# Designing a nanobody against an Immunity protein 45 domain

The target is an Immunity protein 45 domain-containing protein from Bacteroidota, possibly just one domain of it: MEQRSRLLDYKQDISRGCVFRCKAKYPYEEVVDFMVAESFDNGELRYVLYVISGYKAGSLLVRLPKDALSTNFGLNWKWVVENWNDWIYLDCGVEDVWVVEKSVPTLD

The starting nanobody (VHH) is: QVQLVESGGALVQPGGSLRLSCAASGFTYDPAIERWYRQAPGKEREWVAGMTIALGTTSYEDSVKGRFTISRDDARNTVYLQMNSLKPEDTAVYYCNVIAGGSYWGQGTQVTVSS

Predicted complex (target, then binder):
């Protein structure tokens, strides 16, 4: 079973490699996935989200502000919840977002 | 520095049309999300339309669906809001908002729909 939690229930830093799984409303499919990834801006860590599902997979969705960073690692959960519709994705209410933790795709 | 300049606001009669423009310049990072908001006197600013550039998708507030169309000209880095079948209720200052590594707002352009 895939490890996932509703975003509103996650309540912890969101690590790189985690996926936001969203219900798409209009005009698209039932689901779209955005992966949390690291990026560096003049040597400083920033986080970005990449589209990883559908025809647009591989596209940069958005570069998040420094305010989104956790004091430890990853994204600050409270910031993400409070800013979801303004900064990340307006077509899916924050209550309909899931966090899917990355499984390791290793070939043995 | 990022600059957003809205234009195209005017006084029009009910049933009329306007096209608003938001010319953008000075971005370090490509735009990711582009939106139009509006604020009527004595009311809170409300979302009108949005575009998620990576996905190529648009969305609209229910009261403007079928009447308003958001679009962009990539070559000119300009966002448009085509407003048709205008109603007195559409009277407001219209603002563009662009997410591009930061959140940026224009100064607004006044739309007045009056018989």
């Amino acid at each position: 079973m895939e490890q996932r939690s509703r975003l509103l229930d996650y309540k912890q830093d969101i690590s790189r490699g985690c996926v936001f799984r969203c219900k798409a409303k209009y005009p698209y499919e039932e689901v779209v996935d955005f992966m949390v990834a690291e990026s560096f801006d003049n040597g400083e860590l920033r986080y970005v989200l990449y589209v990883i599902s559908g025809y647009k997979a591989g596209s940069l969705l958005v570069r998040l502000p420094k305010d989104a960073l956790s004091t430890n690692f990853g994204l600050n959960w409270k910031w993400v919840v409070e800013n979801w519709n303004d900064w990340i994705y307006l077509d899916c209410g924050v209550e309909d977002v899931w966090v899917v933790e990355k499984s390791v795709p290793t070939l043995d | 520095q990022v600059q957003l300049v809205e234009s195209g606001g005017a006084l029009v009669q009910p049933g009329g049309s306007l096209r608003l423009s938001c010319a953008a310049s000075g971005f370090t990072y490509d735009p990711a999300i582009e939106r139009w908001y509006r604020q009527a006197p004595g009311k809170e600013r409300e979302w009108v339309a949005g575009m998620t550039i990576a996905l190529g998708t648009t969305s609209y507030e229910d009261s403007v669906k079928g009447r308003f169309t958001i679009s962009r000209d990539d070559a000119r880095n300009t966002v448009y809001l085509q407003m048709n079948s205008l109603k007195p209720e559409d009277t407001a200052v219209y603002y563009c908002n662009v997410i591009a590594g930061g959140s940026y707002w224009g100064q607004g352009t006044q739309v007045t729909v009056s018989s």

The site spans target strands (Phe34, Arg46, Val51, Leu61 to Arg63), a helical stretch (Asn85 to Ile88) and loops (Tyr28, Tyr89 to Asp91). Numbering is sequential along each chain, and residues not marked as the target's are the nanobody's.

Every structure and effect here comes from computer prediction, not measurement. Each design is built on and compared with the current lead, initially the starting nanobody. Its replacements carry forward only if it takes the lead.

## The three CDRs across the site

What does Y29S/T57S do? Tyr29 hydrogen-bonds to target Asp41 and lies against target Arg63, while Thr57 rests on target Tyr28.

Result: The pair is expected to hurt. Ser57 keeps its contact and adds a hydrogen bond to target Asp91, but Ser29 only grazes target Arg63. The lost contacts may outweigh the new bond.

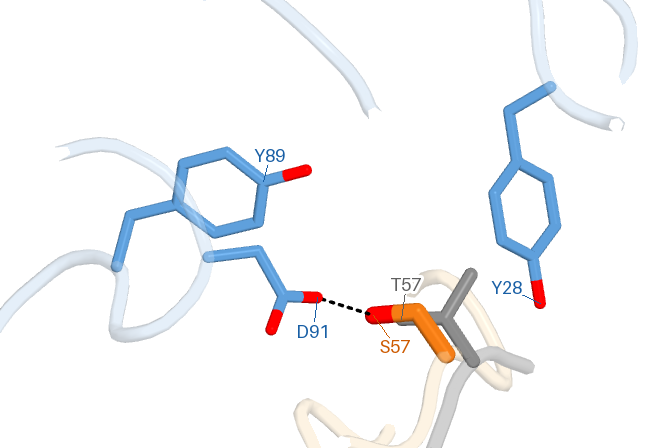
T57S near target Tyr28, Tyr89 and Asp91, with the old side chain gray, the new one orange and target residues blue. Here and below, any dashes link polar atoms that lie close in one sampled model; some don't hold up in repeat predictions, and the text doesn't count them.

How does L55R/I99L fare? Leu55 sits among target Phe34, Val51 and Tyr89, and Ile99 leans on target Trp87.

Result: These replacements are expected to hurt, and the nanobody cannot be placed reliably. Arginine's charge may suit that hydrophobic patch poorly, though leucine's different branching at 99 could also matter.

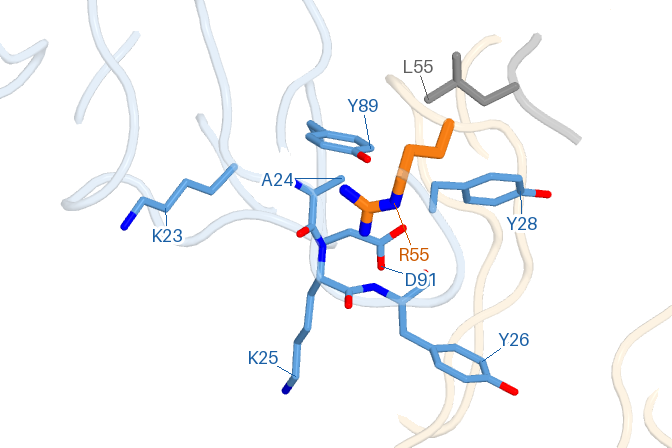
L55R laid onto the earlier pose, near target Tyr26, Tyr28, Tyr89 and Asp91.

What about I33V/R35L? Ile33 touches target Trp87 and Ile88. Arg35 hydrogen-bonds to the backbone of target Asp86 and contacts target Leu90.

Result: This design is expected to hurt considerably, leaving the binding position uncertain. Valine offers less surface and leucine's side chain cannot hydrogen-bond, so either could loosen the hold on the helix.

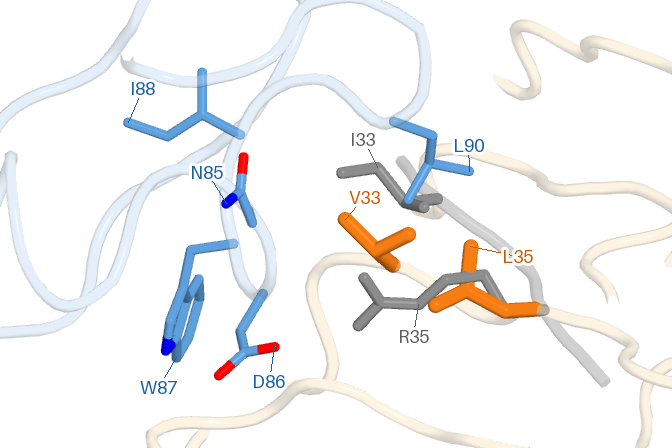
I33V/R35L beside target Asn85 to Ile88 and Leu90.

What happens with L55S/S103T? Leu55 occupies its hydrophobic patch, and Ser103 lies against target Trp87.

Result: The change is expected to hurt. The nanobody shifts to another pose, where Ser55 just brushes target Tyr55 and Thr103 has no consistent partner. Serine may be too small and polar to hold the patch.

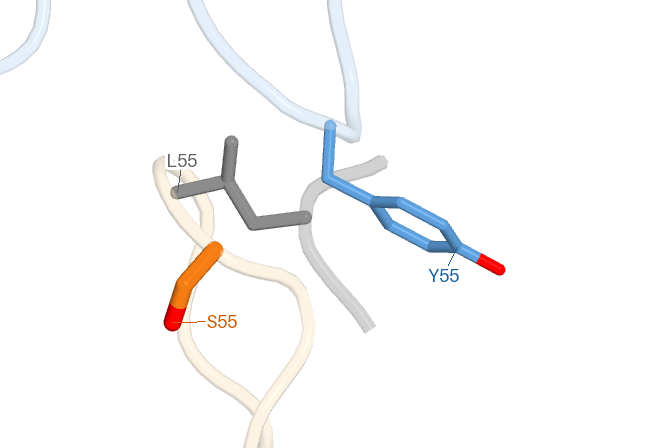
L55S near target Tyr55, with the old binder laid onto the new pose.

How does A32K/I99G compare? Ala32 meets target Val62, and Ile99 meets target Trp87.

Result: Together they are expected to hurt badly, and no dependable complex emerges. Lysine may crowd a close nonpolar contact, while glycine leaves no side chain to cover the tryptophan.

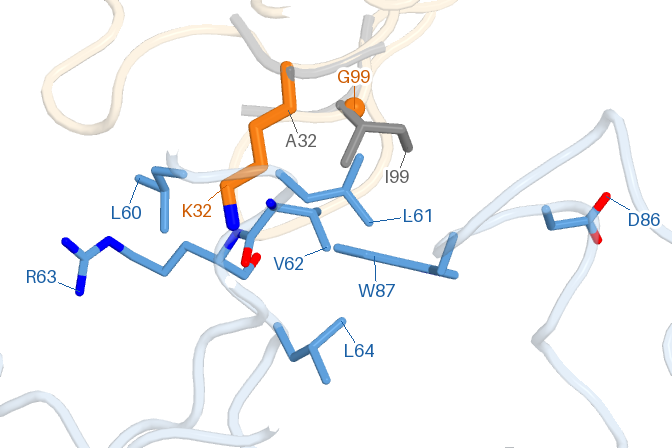
A32K/I99G laid onto the earlier pose, near target Leu60 to Leu64, Asp86 and Trp87.

What comes of T57Q/G101F? Thr57 contacts target Tyr28, and the Gly101 backbone hydrogen-bonds to target Arg46.

Result: The pair is expected to hurt substantially, with the pose left unresolved. CDR3 may need glycine's small size or flexibility here, although the longer glutamine could contribute.

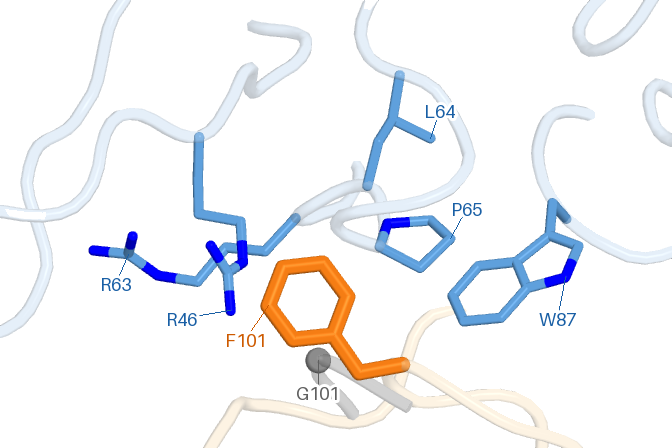
G101F near target Arg46, Arg63, Pro65 and Trp87.

What does G56D/S103N do? The Gly56 backbone hydrogen-bonds to target Tyr28, and Ser103 touches target Trp87.

Result: This design is expected to help and becomes the current lead. Asn103 stays against the tryptophan and Asp56 lightly touches target Lys56, while Arg35 loses contact with target Leu90. Charge attraction to the lysine might contribute, but the contacts do not clearly explain the gain.

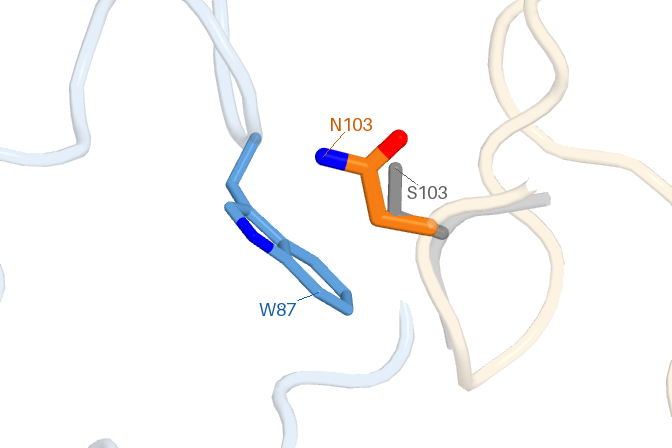
S103N beside target Trp87.

How does S59G/G101A fare? Ser59 hydrogen-bonds to target Asp91. In this lead, Gly101 only skims target Arg46, Arg63, Pro65 and Trp87.

Result: These replacements are expected to hurt a great deal. Ala101 makes a backbone hydrogen bond to target Arg46 and meets target Arg63, but Gly59 hardly reaches the aspartate. Losing the serine hydroxyl is one plausible cost.

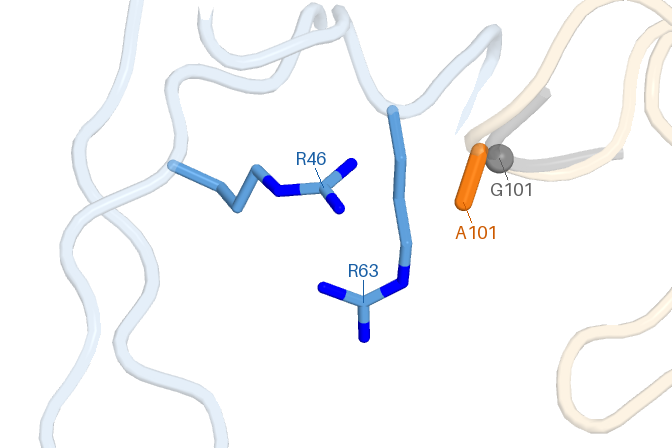
G101A beside target Arg46 and Arg63.

What about T52I/G102R? Thr52 has faint contact with target Leu61 and Tyr89, as Gly102 does with target Trp87.

Result: The combination is expected to hurt severely, and the model finds no convincing placement. Both side chains grow, so these lightly touching positions may have little spare room.

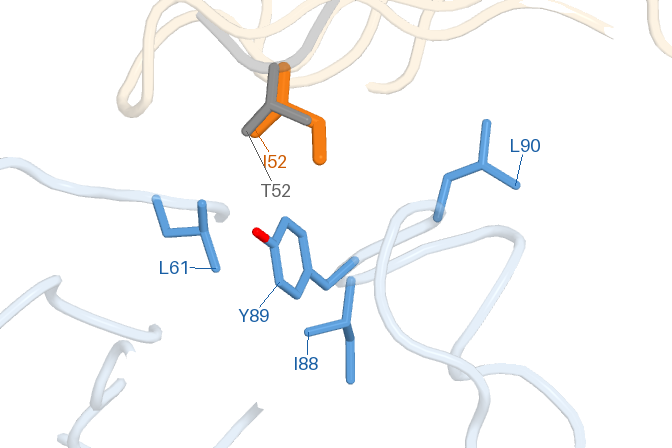
T52I near target Leu61, Ile88, Tyr89 and Leu90.

## The target's hydrophobic patches and nearby polar groups

What happens with I33F/T52N? Ile33 now rests on target Ile88 alone, and Thr52 grazes target Leu61 and Tyr89.

Result: The pair is expected to help, so it joins G56D/S103N in the current lead. Phe33 reaches target Leu61, Val62, Trp87 and Ile88, while Asn52 remains marginal and Leu55 gives up a contact with target Leu61. The ring probably fills the space between strand and helix better, though its effect is not separated from Asn52's.

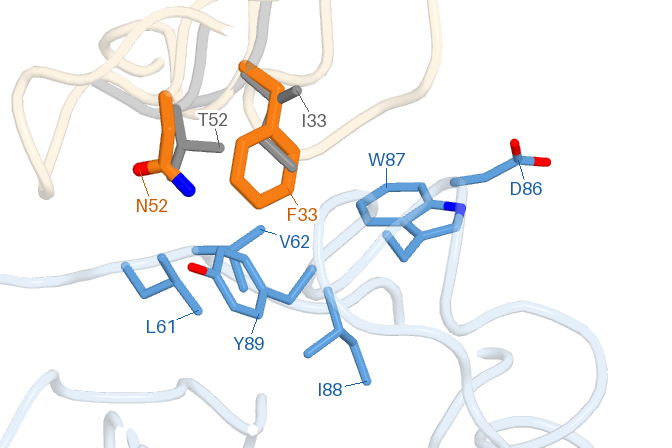
I33F/T52N among target Leu61, Val62 and Asp86 to Tyr89.

How does F33S/G101A compare? Phe33 bridges those four hydrophobic residues, and the Gly101 backbone again bonds to target Arg46.

Result: This design is expected to hurt greatly. Ser33 makes no lasting contact. Ala101 keeps the bond and adds target Arg63, and Leu55 regains target Leu61, but these apparently cannot make up for the missing ring.

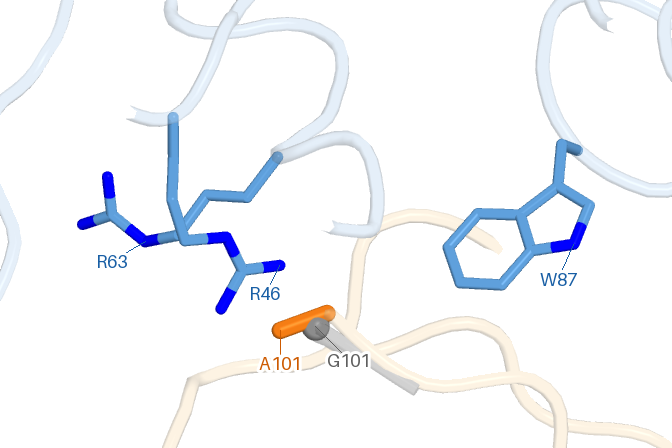
G101A near target Arg46, Arg63 and Trp87.

What comes of L55H/N103S? Leu55 contacts target Phe34, Val51 and Tyr89, and Asn103 touches target Trp87.

Result: The change is expected to hurt markedly, with no trustworthy pose. Serine at 103 is compatible with the starting complex, so suspicion falls more on histidine, a polar ring in a hydrophobic patch.

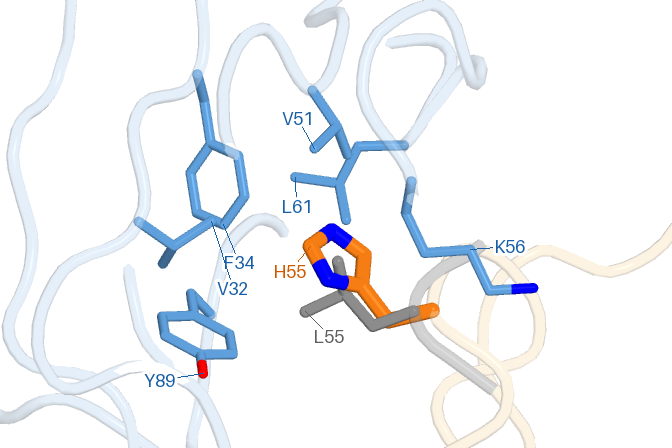
L55H laid onto the earlier pose, near target Phe34, Val51, Leu61 and Tyr89.

What does F33L/G101A do? Phe33 spans the target's strand and helix, and Gly101 bonds to target Arg46.

Result: These replacements are expected to hurt heavily. Of the ring's four partners, Leu33 keeps only target Trp87. Ala101 meets target Arg63 but lacks the hydrogen bond, and Leu55 regains target Leu61. Leucine may be too small, although G101A is a recurring suspect.

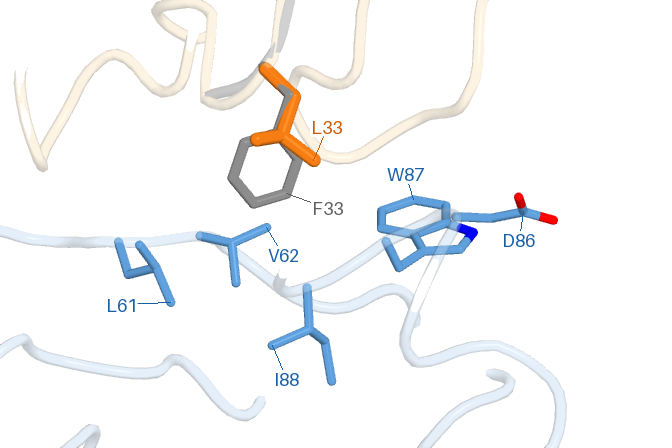
F33L near target Leu61, Val62 and Asp86 to Ile88.

How does F33L/L55I fare? Phe33 contacts target Leu61, Val62, Trp87 and Ile88, and Leu55 contacts target Phe34, Val51 and Tyr89.

Result: The design is expected to hurt sharply, and its placement is unreliable. Both replacements are hydrophobic, which suggests that size and shape matter at one or both positions.

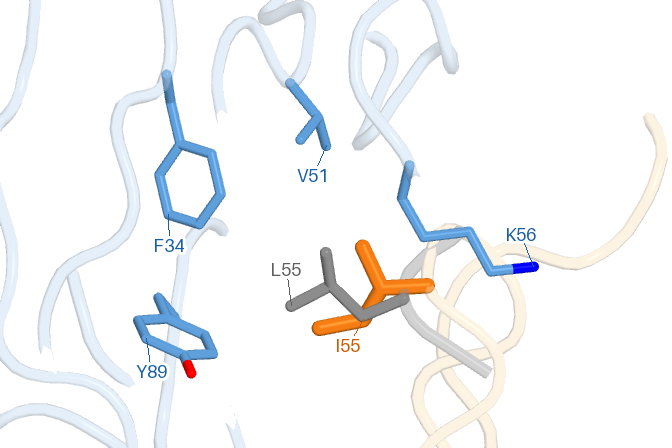
L55I laid onto the earlier pose, near target Phe34, Val51, Lys56 and Tyr89.

## CDR1 and the polar edges

What about Y29S/T58K? Tyr29 bonds to target Asp41 and touches target Arg63. The Thr58 backbone hydrogen-bonds to target Tyr28.

Result: The pair is expected to hurt. Ser29 has no stable partner and Lys58 only brushes the tyrosine. Losing a hydrogen bond at each position may account for the decline.

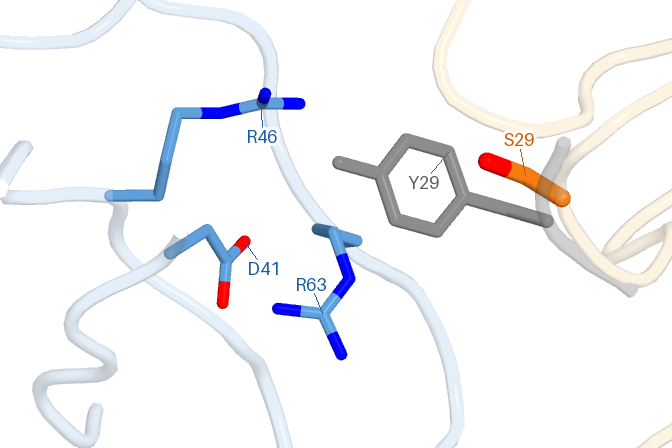
Y29S near target Asp41, Arg46 and Arg63.

What happens with Y29N/S59G? Tyr29 and Ser59 hydrogen-bond to target Asp41 and Asp91, respectively.

Result: This combination is expected to hurt considerably. Asn29 bonds to target Arg63 instead, while Gly59 drops out of contact. Both designs carrying S59G fall far behind, hinting that the hydroxyl matters.

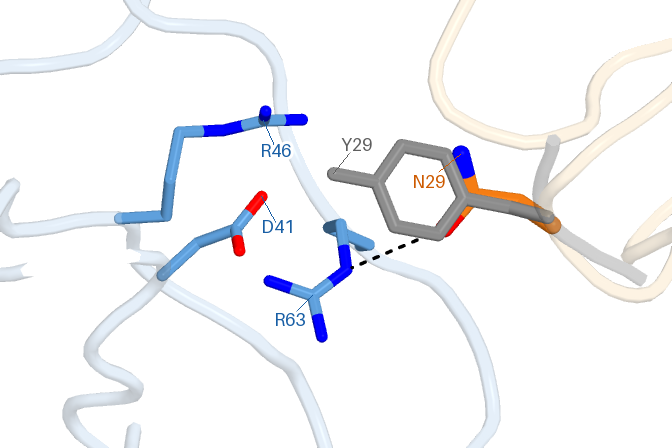
Y29N near target Asp41, Arg46 and Arg63.

How does F33I/R35Y compare? Phe33 covers its four hydrophobic partners, and Arg35 bonds to the backbones of target Asn85 and Asp86.

Result: Together they are expected to hurt badly, leaving the pose in doubt. Isoleucine at 33 supports a pose in earlier leads, so the larger problem may be tyrosine, which cannot reproduce arginine's charge and multiple hydrogen-bond donors.

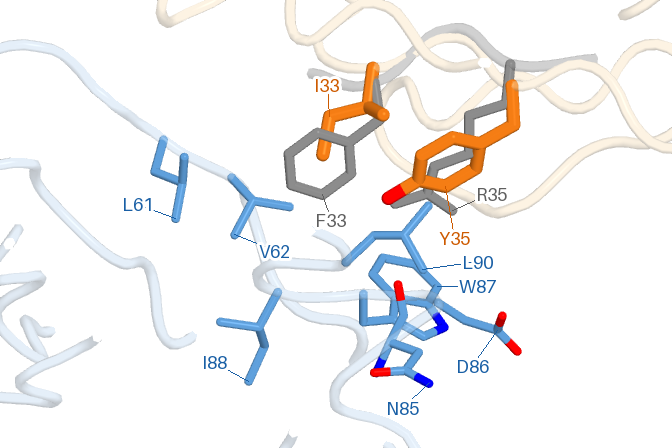
F33I/R35Y laid onto the earlier pose, near target Leu61, Val62, Asn85 to Ile88 and Leu90.

What does Y29D/E34M do? Tyr29 contacts target Asp41 and Arg63, while Glu34 has no regular target partner.

Result: The design is expected to help and takes the lead. Asp29 just grazes target Arg63 and Met34 makes no consistent contact, so the contacts do not explain the gain. Aspartate may complement the arginine's charge, or methionine may suit a position that usually faces the nanobody's core.

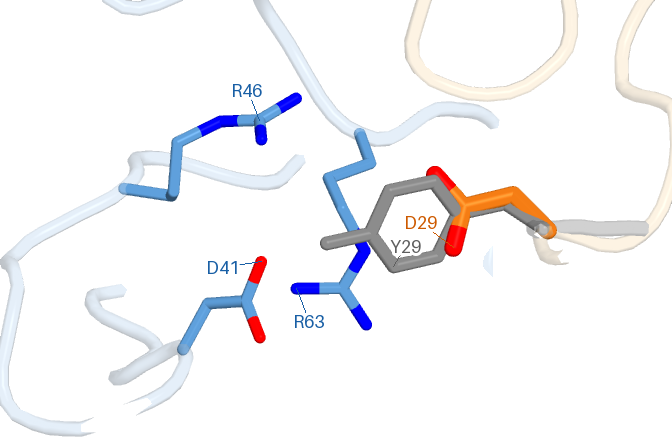
Y29D near target Asp41, Arg46 and Arg63.

## The whole interface

The best design carries Y29D/I33F/E34M/T52N/G56D/S103N. It is predicted to bind far better than the start, with a confidently modelled interface.

Its sequence is: QVQLVESGGALVQPGGSLRLSCAASGFTDDPAFMRWYRQAPGKEREWVAGMNIALDTTSYEDSVKGRFTISRDDARNTVYLQMNSLKPEDTAVYYCNVIAGGNYWGQGTQVTVSS

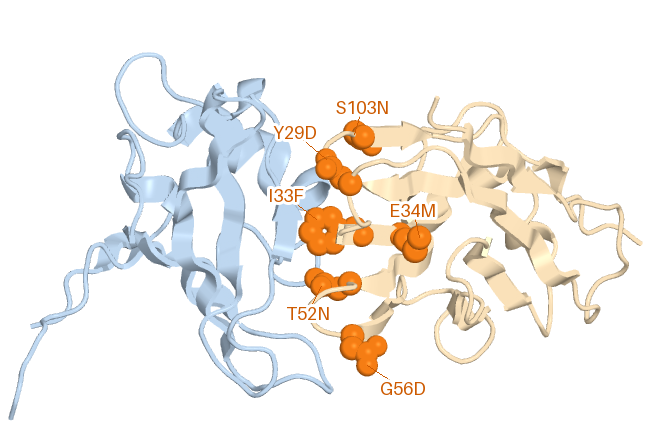
The final complex, with the target pale blue, the binder pale orange and side chains that differ from the start as orange spheres.

What does this target want from a binder? Replacements always come in pairs here, so single-position preferences are inferences. The predictions favor an aromatic ring at 33, bridging target Leu61, Val62, Trp87 and Ile88, and leucine at 55, which finally rests against target Tyr28, Val51 and Tyr89. Ile99 and Asn103 cover target Trp87. Ala32, Ala54, Thr57 and framework Trp47 add contacts with target Val62, Leu61, Tyr28 and Leu90, respectively.

For hydrogen bonds, the predictions favor Arg35 reaching the backbone of target Asn85 and Asp86, Ser59 reaching target Asp91, and the Gly101 backbone reaching target Arg46. Aspartates at 29 and 56 are compatible with this site, though their individual value is unknown. Framework Lys65 lies near target Lys25, a possible repulsion that remains untested.

The predictions argue against shrinking Phe33, replacing Arg35 or Leu55, removing the Ser59 hydroxyl or the Ile99 side chain, and adding bulk at Ala32, Gly101 or Gly102.